The target is ABC-three component system middle component 2, a protein from Eubacteriales. The site is a largely hydrophobic patch of helices and adjoining loops, with charged residues nearby, and the binder is a helical minibinder of 89 residues.

Target sequence: MNKIKIYNTKFELGIRSLMIINKYSEGIDIESLIILDYLSLHANVIDTNLKSLHPDNPFYGIELLTKRDLIKESLNLLISKGLIDIKYSADGIFYIPNGVSNHFLSYFEGIYFNDLNNSIIEILNKFKDYSREDLKKYVNDNIELWSGEIIDS

Starting binder: MEERRRRRRERVDEFFERLVEKVEEYLEEFSSSGESKRENLSELIKALQKIAEEYLKENDGYLDEFDDLSDVYYIFFRISIIAMQFVLS

Predicted starting complex, target first:
């Protein structure tokens, strides 16, 4: 019988992803989610008036590349637990909140959760007029400034 | 420079790993007690947060000793994550 796994980085990333997904009643694609999650933790890199919740890292490009697989695993975990739904459309694959999503998030309290939620709101507001392609271009144009190296393979 | 923040986060992560050992003991005892169901997730979160608070006090981890209280707030968020993971497992 397996021992209880105390901390799973996939589950933390899943909860952060859920917080973003819950803001998109019509759904969000994984590429936008990856970018928005990164920016929500590192908001100071795009706006000096915003505070990064996690230490900024000169290797941001590497972080973005390695997080893609982890976010996909986290989304599969959320789907398996019934916390989000998946939608297939002509425009791609989208992850959608459901009736359980908001109730599950309501169990969180505390300053970090509130700060993260506020950071997500600030980031979404800043990029509200950006398409998926606009968001990718913005990151690509700025990633060299945010890190000491280009990670594109 | 963000290097100081990164080093502090590493120390916080090491502290958190030790805290997790205490949380594991509690959860294993809970699982073994024959209480197959907790009434609700909120009570479990509060119980684990109390364990974290007591551990911080015992290790001179009182909030005023951290350069940035955000790391302490992150510890409590991660405790809530553990509670949710346990309930959903």
């Amino acid at each position: 019988m397996n021992k209880i796994k105390i901390y799973n980085t996939k589950f933390e990333l899943g909860i952060r992803s859920l917080m973003i997904i819950n803001k998109y009643s019509e759904g969000i694609d994984i590429e936008s989610l990856i970018i928005l999650d990164y920016l929500s933790l590192h908001a100071n890199v795009i706006d000096t008036n915003l505070k990064s919740l996690h230490p900024d890292n000169p290797f941001y490009g590497i972080e973005l590349l390695t997080k893609r697989d982890l976010i996909k695993e986290s989304l599969n975990l959320l789907i398996s637990k019934g916390l989000i739904d998946i939608k297939y459309s002509a425009d791609g694959i989208f992850y959608i909140p459901n009736g359980v999503s908001n109730h599950f998030l309501s169990y969180f309290e505390g300053i970090y959760f509130n700060d993260l939620n506020n950071s997500i709101i600030e980031i979404l507001n800043k990029f509200k007029d950006y398409s998926r392609e606009d968001l990718k271009k913005y990151v690509n144009d700025n990633i060299e400034l945010w890190s000491g190296e280009i990670i594109d393979s | 420079m963000e290097e100081r923040r990164r080093r502090r986060r590493e120390r916080v992560d090491e502290f958190f790993e030790r805290l997790v050992e205490k949380v594991e003991e509690y959860l294993e005892e809970f699982s073994s007690s024959g209480e197959s169901k907790r009434e609700n997730l909120s009570e479990l979160i509060k119980a684990l947060q109390k364990i974290a608070e007591e551990y911080l006090k015992e290790n001179d981890g009182y909030l005023d000793e951290f350069d940035d209280l955000s790391d302490v707030y992150y510890i409590f968020f991660r405790i809530s994550i553990i509670a949710m993971q346990f309930v959903l497992s």

At the start, the binder's fourth helix lies across target F11, E12, F104, F108 and Y112, while its first helix reaches target I6, Y7 and the stretch from S52 to D56. Every structure and outcome here is computed, and none has been tested experimentally. Substitutions are always in the binder, and each variant is compared with the parent, the best design so far.

What happens with D13->E + K37->R + Q85->K?

Predicted binding is greatly reduced, and the binder cannot be placed reliably. In the parent, D13 and K37 have no lasting target contact, but Q85 hydrogen-bonds to the backbone of target K5 and N8 and touches F11. Lysine cannot accept hydrogen bonds and would bring charge beside that ring, which may be the cost.

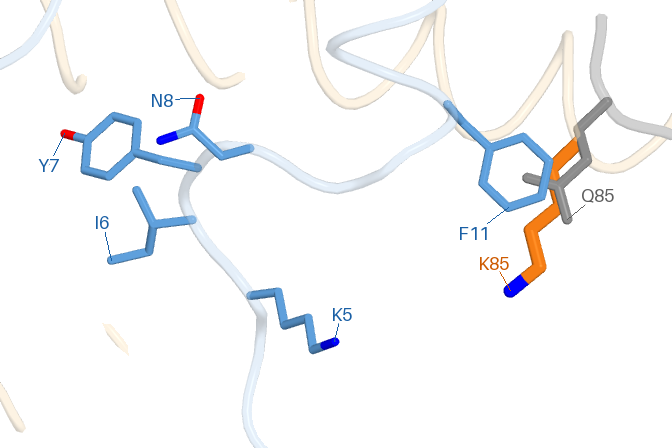
Q85->K near target K5, N8 and F11, with the old side chain gray, the new one orange and target residues blue. Dashes in these pictures mark polar contacts in a single prediction; the discussion ignores those that don't recur across predictions.

How does E28->D + Y74->H + L88->K fare?

It is a far poorer predicted binder, with no dependable placement. Binder Y74 normally hydrogen-bonds to target E12 and rests against H54 and Y112, while L88 covers target F11 and F104. Histidine has less reach, and lysine is an awkward partner for a greasy surface, so either could be responsible. Binder E28 has no regular contact to lose.

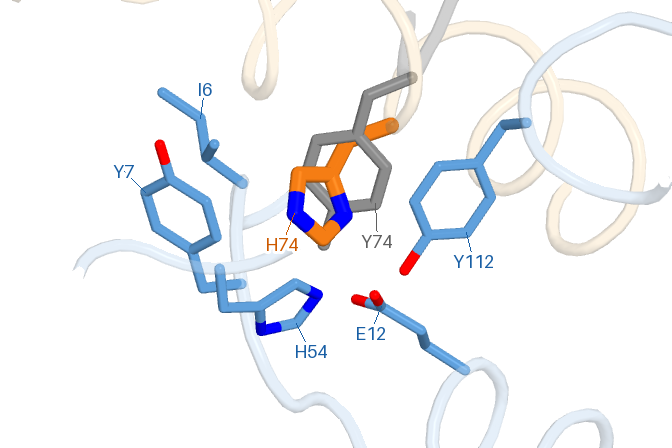
Y74->H with target E12, H54 and Y112.

What does R5->E + Y73->L + Y74->R do?

The predicted effect is strongly negative. Binder R74 forms a salt bridge with target E12, as does R78, but L73 touches only target I111, where tyrosine also reached Y112. Binder E5 gives up arginine's contacts with target S52 and P55, and R6 lets go of P55 and D56. The new charge pairs apparently cannot make up for these losses and the missing rings.

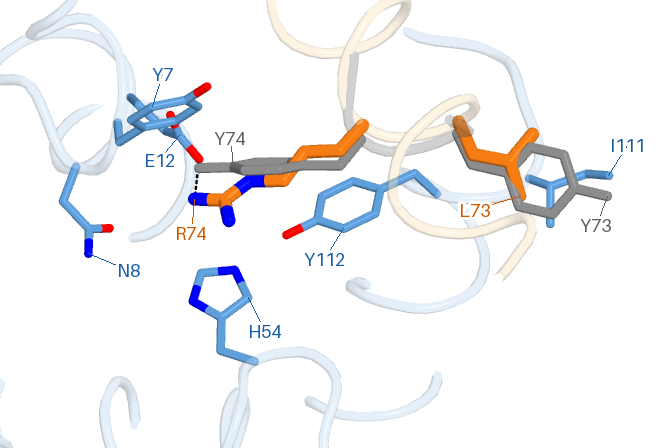
Y74->R and Y73->L with target E12, H54, I111 and Y112.

And F77->I + R78->K + L88->I?

Predicted binding drops sharply, leaving the binder's position uncertain. The parent's F77 nestles among target F108, Y112 and F113, R78 lies along target Y7, and L88 meets target F11 and F104. The substitutions look mild, but isoleucine lacks a ring and branches closer to the backbone than leucine, which may spoil the fit.

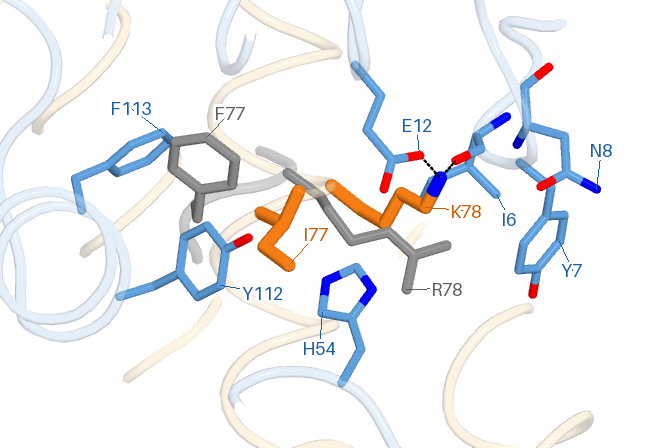
F77->I and R78->K with target Y7, Y112 and F113.

What comes of F16->S + E28->D + Y74->F?

This is a much poorer predicted binder, and no trustworthy complex emerges. Serine removes the binder ring that touches target Y7, while phenylalanine at 74 lacks the hydroxyl to hydrogen-bond with target E12. Both are plausible costs, and the variant cannot separate them.

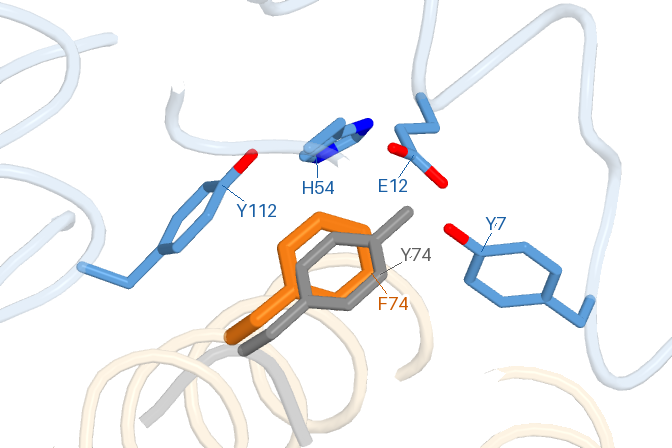
Y74->F, overlaid on the parent's pose, with target Y7, E12, H54 and Y112.

How does the binder respond to S31->V + Y74->M + F77->M?

Predicted binding is heavily reduced, with no settled arrangement on the target. Binder S31 lies outside the interface, but Y74 and F77 both press against target Y112. Methionine is hydrophobic too, yet its flexible chain probably stands in poorly for flat rings, and it cannot replace the hydroxyl's bond to target E12.

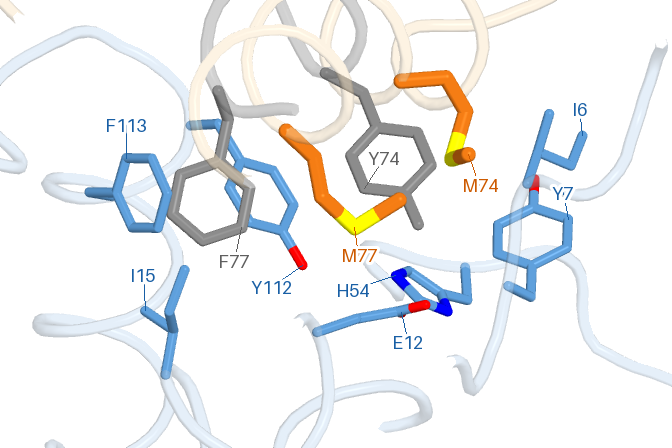
F77->M and Y74->M with target E12, H54, Y112 and F113.

What is the effect of S42->N + I45->A + L88->F?

The predicted effect is very negative, and the binding mode becomes unclear. In the parent, S42 and I45 only graze target Y107. Alanine may leave a gap there, while phenylalanine may be too bulky for the place L88 occupies between target F11 and F104.

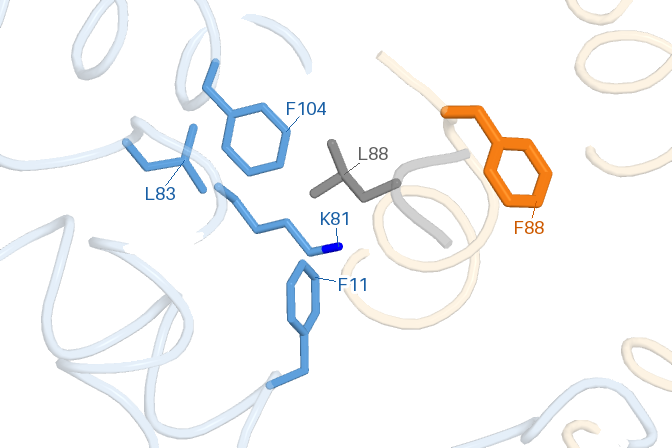
L88->F, overlaid on the parent's pose, with target F11, K81, L83 and F104.

Where does D68->E + R78->E + I81->L lead?

It gives a far poorer predicted binder that finds no reliable seat. Binder D68 merely brushes target K51, but I81 is central, surrounded by target Y7, F11, E12, I15 and F108, where even an isomer might fit badly. Glutamate at 78 could also be repelled by target E12.

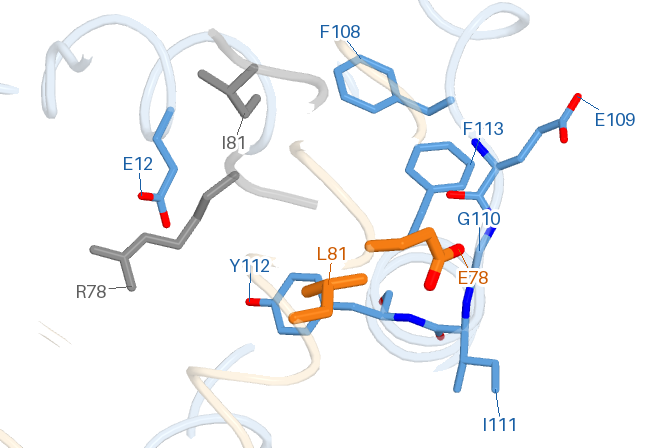
I81->L and R78->E, overlaid on the parent's pose, with target E12, F108 and Y112.

What about F16->E + R78->W + F86->Y?

Predicted binding falls steeply, and the complex is poorly defined. Binder F16 and R78 both touch target Y7, whereas F86 makes no persistent contact. Putting an acid and a bulky indole in their places may disrupt the surface that receives that tyrosine.

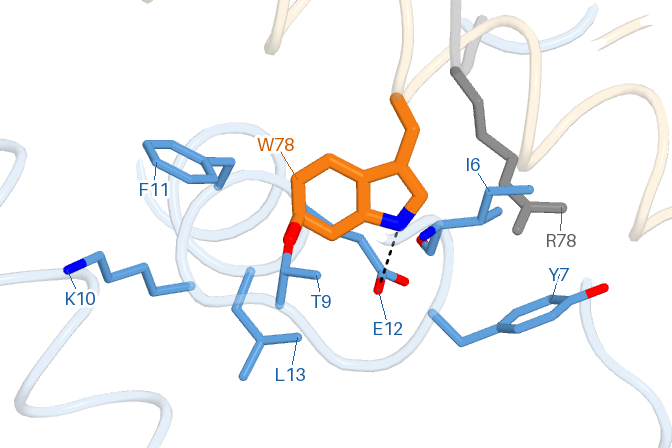
R78->W with target I6, Y7, F11 and E12.

What follows from R5->Q + E24->D + Q85->K?

The predicted effect is again strongly negative, with no clear placement. In the parent, R5 hydrogen-bonds to the backbone of target S52 and E24 touches target I6, and shorter side chains may fall short of both. Lysine at binder position 85 now appears in two much poorer variants, which casts suspicion on it without isolating it.

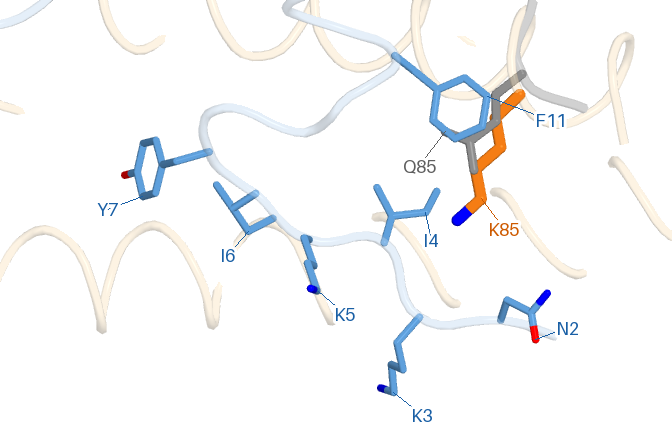
Q85->K with target K5, I6, Y7 and F11.

How does S80->D + I82->V + M84->V turn out?

Predicted binding is improved, and this variant becomes the parent. Binder V84 keeps methionine's contacts with target F104 and F108, trading F11 and Y107 for I15. Binder D80 touches target F108 as serine did, while V82 loses isoleucine's hold on target I6 and Y7.

The binder also settles differently. Its R38 hydrogen-bonds to the backbone of target K81, L41 reaches target F104 and S42 meets target Y107, while R5 releases target S52 and P55. The smaller side chains may let the second helix move closer, though no single substitution can be credited.

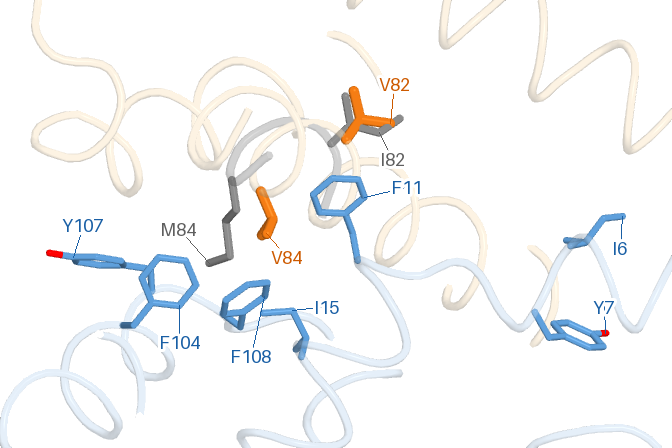
M84->V and I82->V with target I6, Y7, I15, F104 and F108.

What happens with I45->L + L48->V + S70->D?

The result is a better predicted binder, and all three substitutions carry forward. Where serine only skimmed target K51, binder D70 forms a salt bridge with it, though it also sits near the like-charged target D115. Binder L45 touches target Y107 and F108 just as isoleucine did, position 48 stays off the interface, and V84 loses target F104. The salt bridge is the most visible explanation, but subtler changes in fit may contribute.

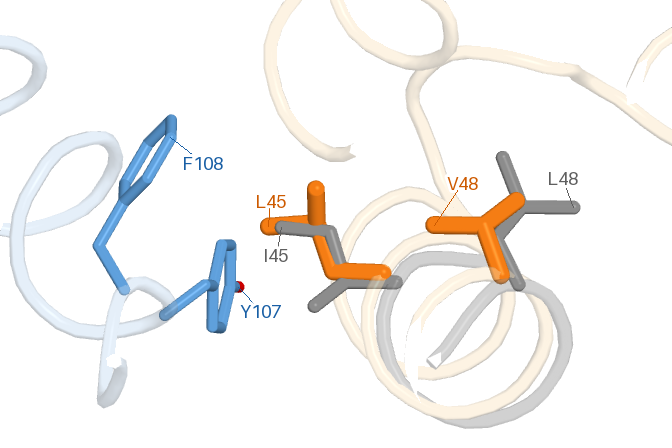
I45->L and L48->V with target Y107 and F108.

What does S42->V + L45->I + R78->I change?

Predicted binding is reduced, so the parent stays. Binder positions 42 and 45 keep their partners, and I78 adds target E12 to its contact with Y7. Binder Y74 and F77 lose their close fit against E12, although E17 gains a salt bridge with target K3 and other contacts return. The mixed picture leaves the cause open, but a branched hydrophobic residue may suit the acidic E12 less well than arginine does.

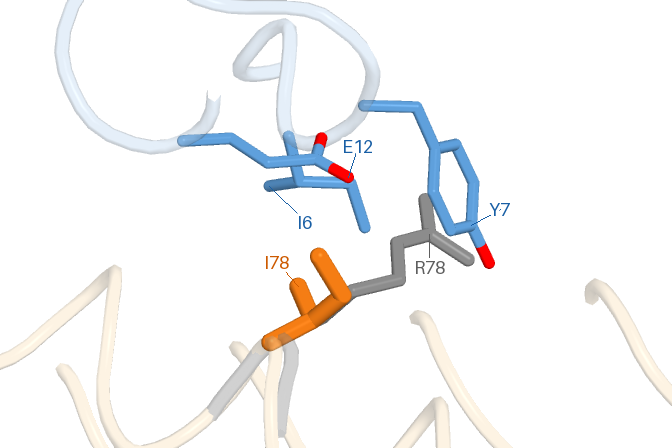
R78->I with target I6, Y7 and E12.

How about L41->F + D80->P + V82->S?

The predicted effect is strongly negative. Binder F41 adds target F108 to leucine's contacts with F104 and Y107, P80 touches target F113 instead of F108, and S82 loses a faint contact with target I6. The binder moves, breaking the D70 salt bridge to target K51 and the Y74 hydrogen bond to target E12. Proline tends to distort helices, making it a likely culprit.

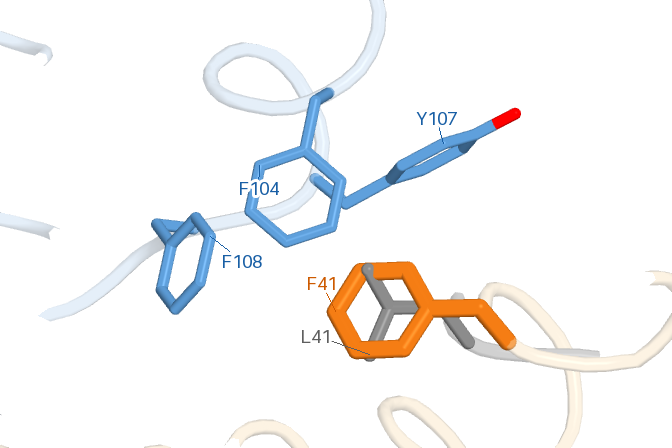
L41->F with target F104, Y107 and F108.

And what of E17->K + R38->F + S42->N?

Predicted binding is essentially unchanged, and the parent is retained. Binder F38 exchanges arginine's hydrogen bond to the backbone of target K81 for contact with F104. Binder N42 still touches target Y107, K17 makes no lasting contact, and R78 slips off target Y7. The gains and losses may simply cancel.

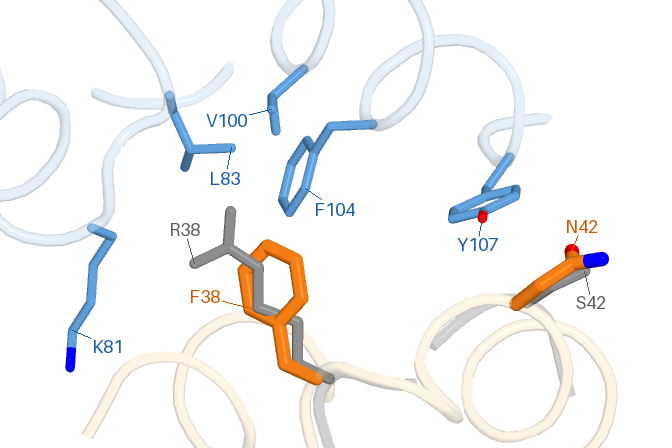
R38->F and S42->N with target K81, F104 and Y107.

The best design overall carries I45->L + L48->V + S70->D + S80->D + I82->V + M84->V. It is a far better predicted binder than the start, with a confidently modelled interface.

Final binder: MEERRRRRRERVDEFFERLVEKVEEYLEEFSSSGESKRENLSELLKAVQKIAEEYLKENDGYLDEFDDLDDVYYIFFRIDIVAVQFVLS

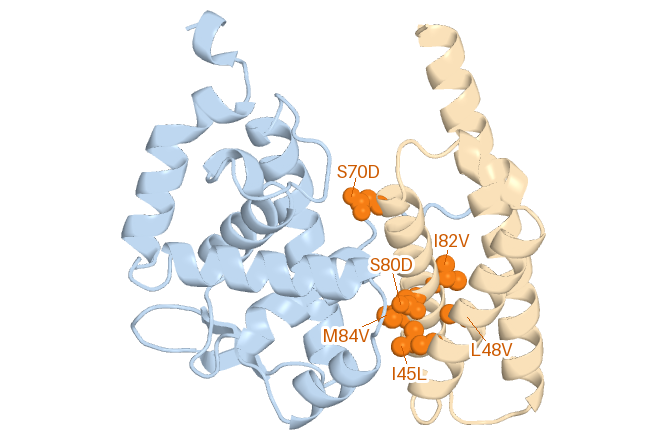
The final complex, with the target pale blue, the binder pale orange and side chains that differ from the start as orange spheres.

So what does this target want from a binder?

The predictions favor an intact fourth helix with aromatic Y73, Y74 and F77 around target Y112, and a tyrosine hydroxyl at 74 for target E12. They favor aliphatic I81, V84 and L88 over the patch formed by target F11, I15, F104 and F108, supported by binder L41 and L45 against target Y107. At the edges, they favor a neutral Q85 beside target F11, R78 along target Y7 and an acid at 70 facing target K51. Binder positions 38 and 42 appear more flexible.

The predictions disfavor variants that remove those rings, put lysine at 85 or 88, reshape I81 or L88, replace R78 or insert proline into the fourth helix. Because the substitutions always come in groups, each of these preferences remains an inference.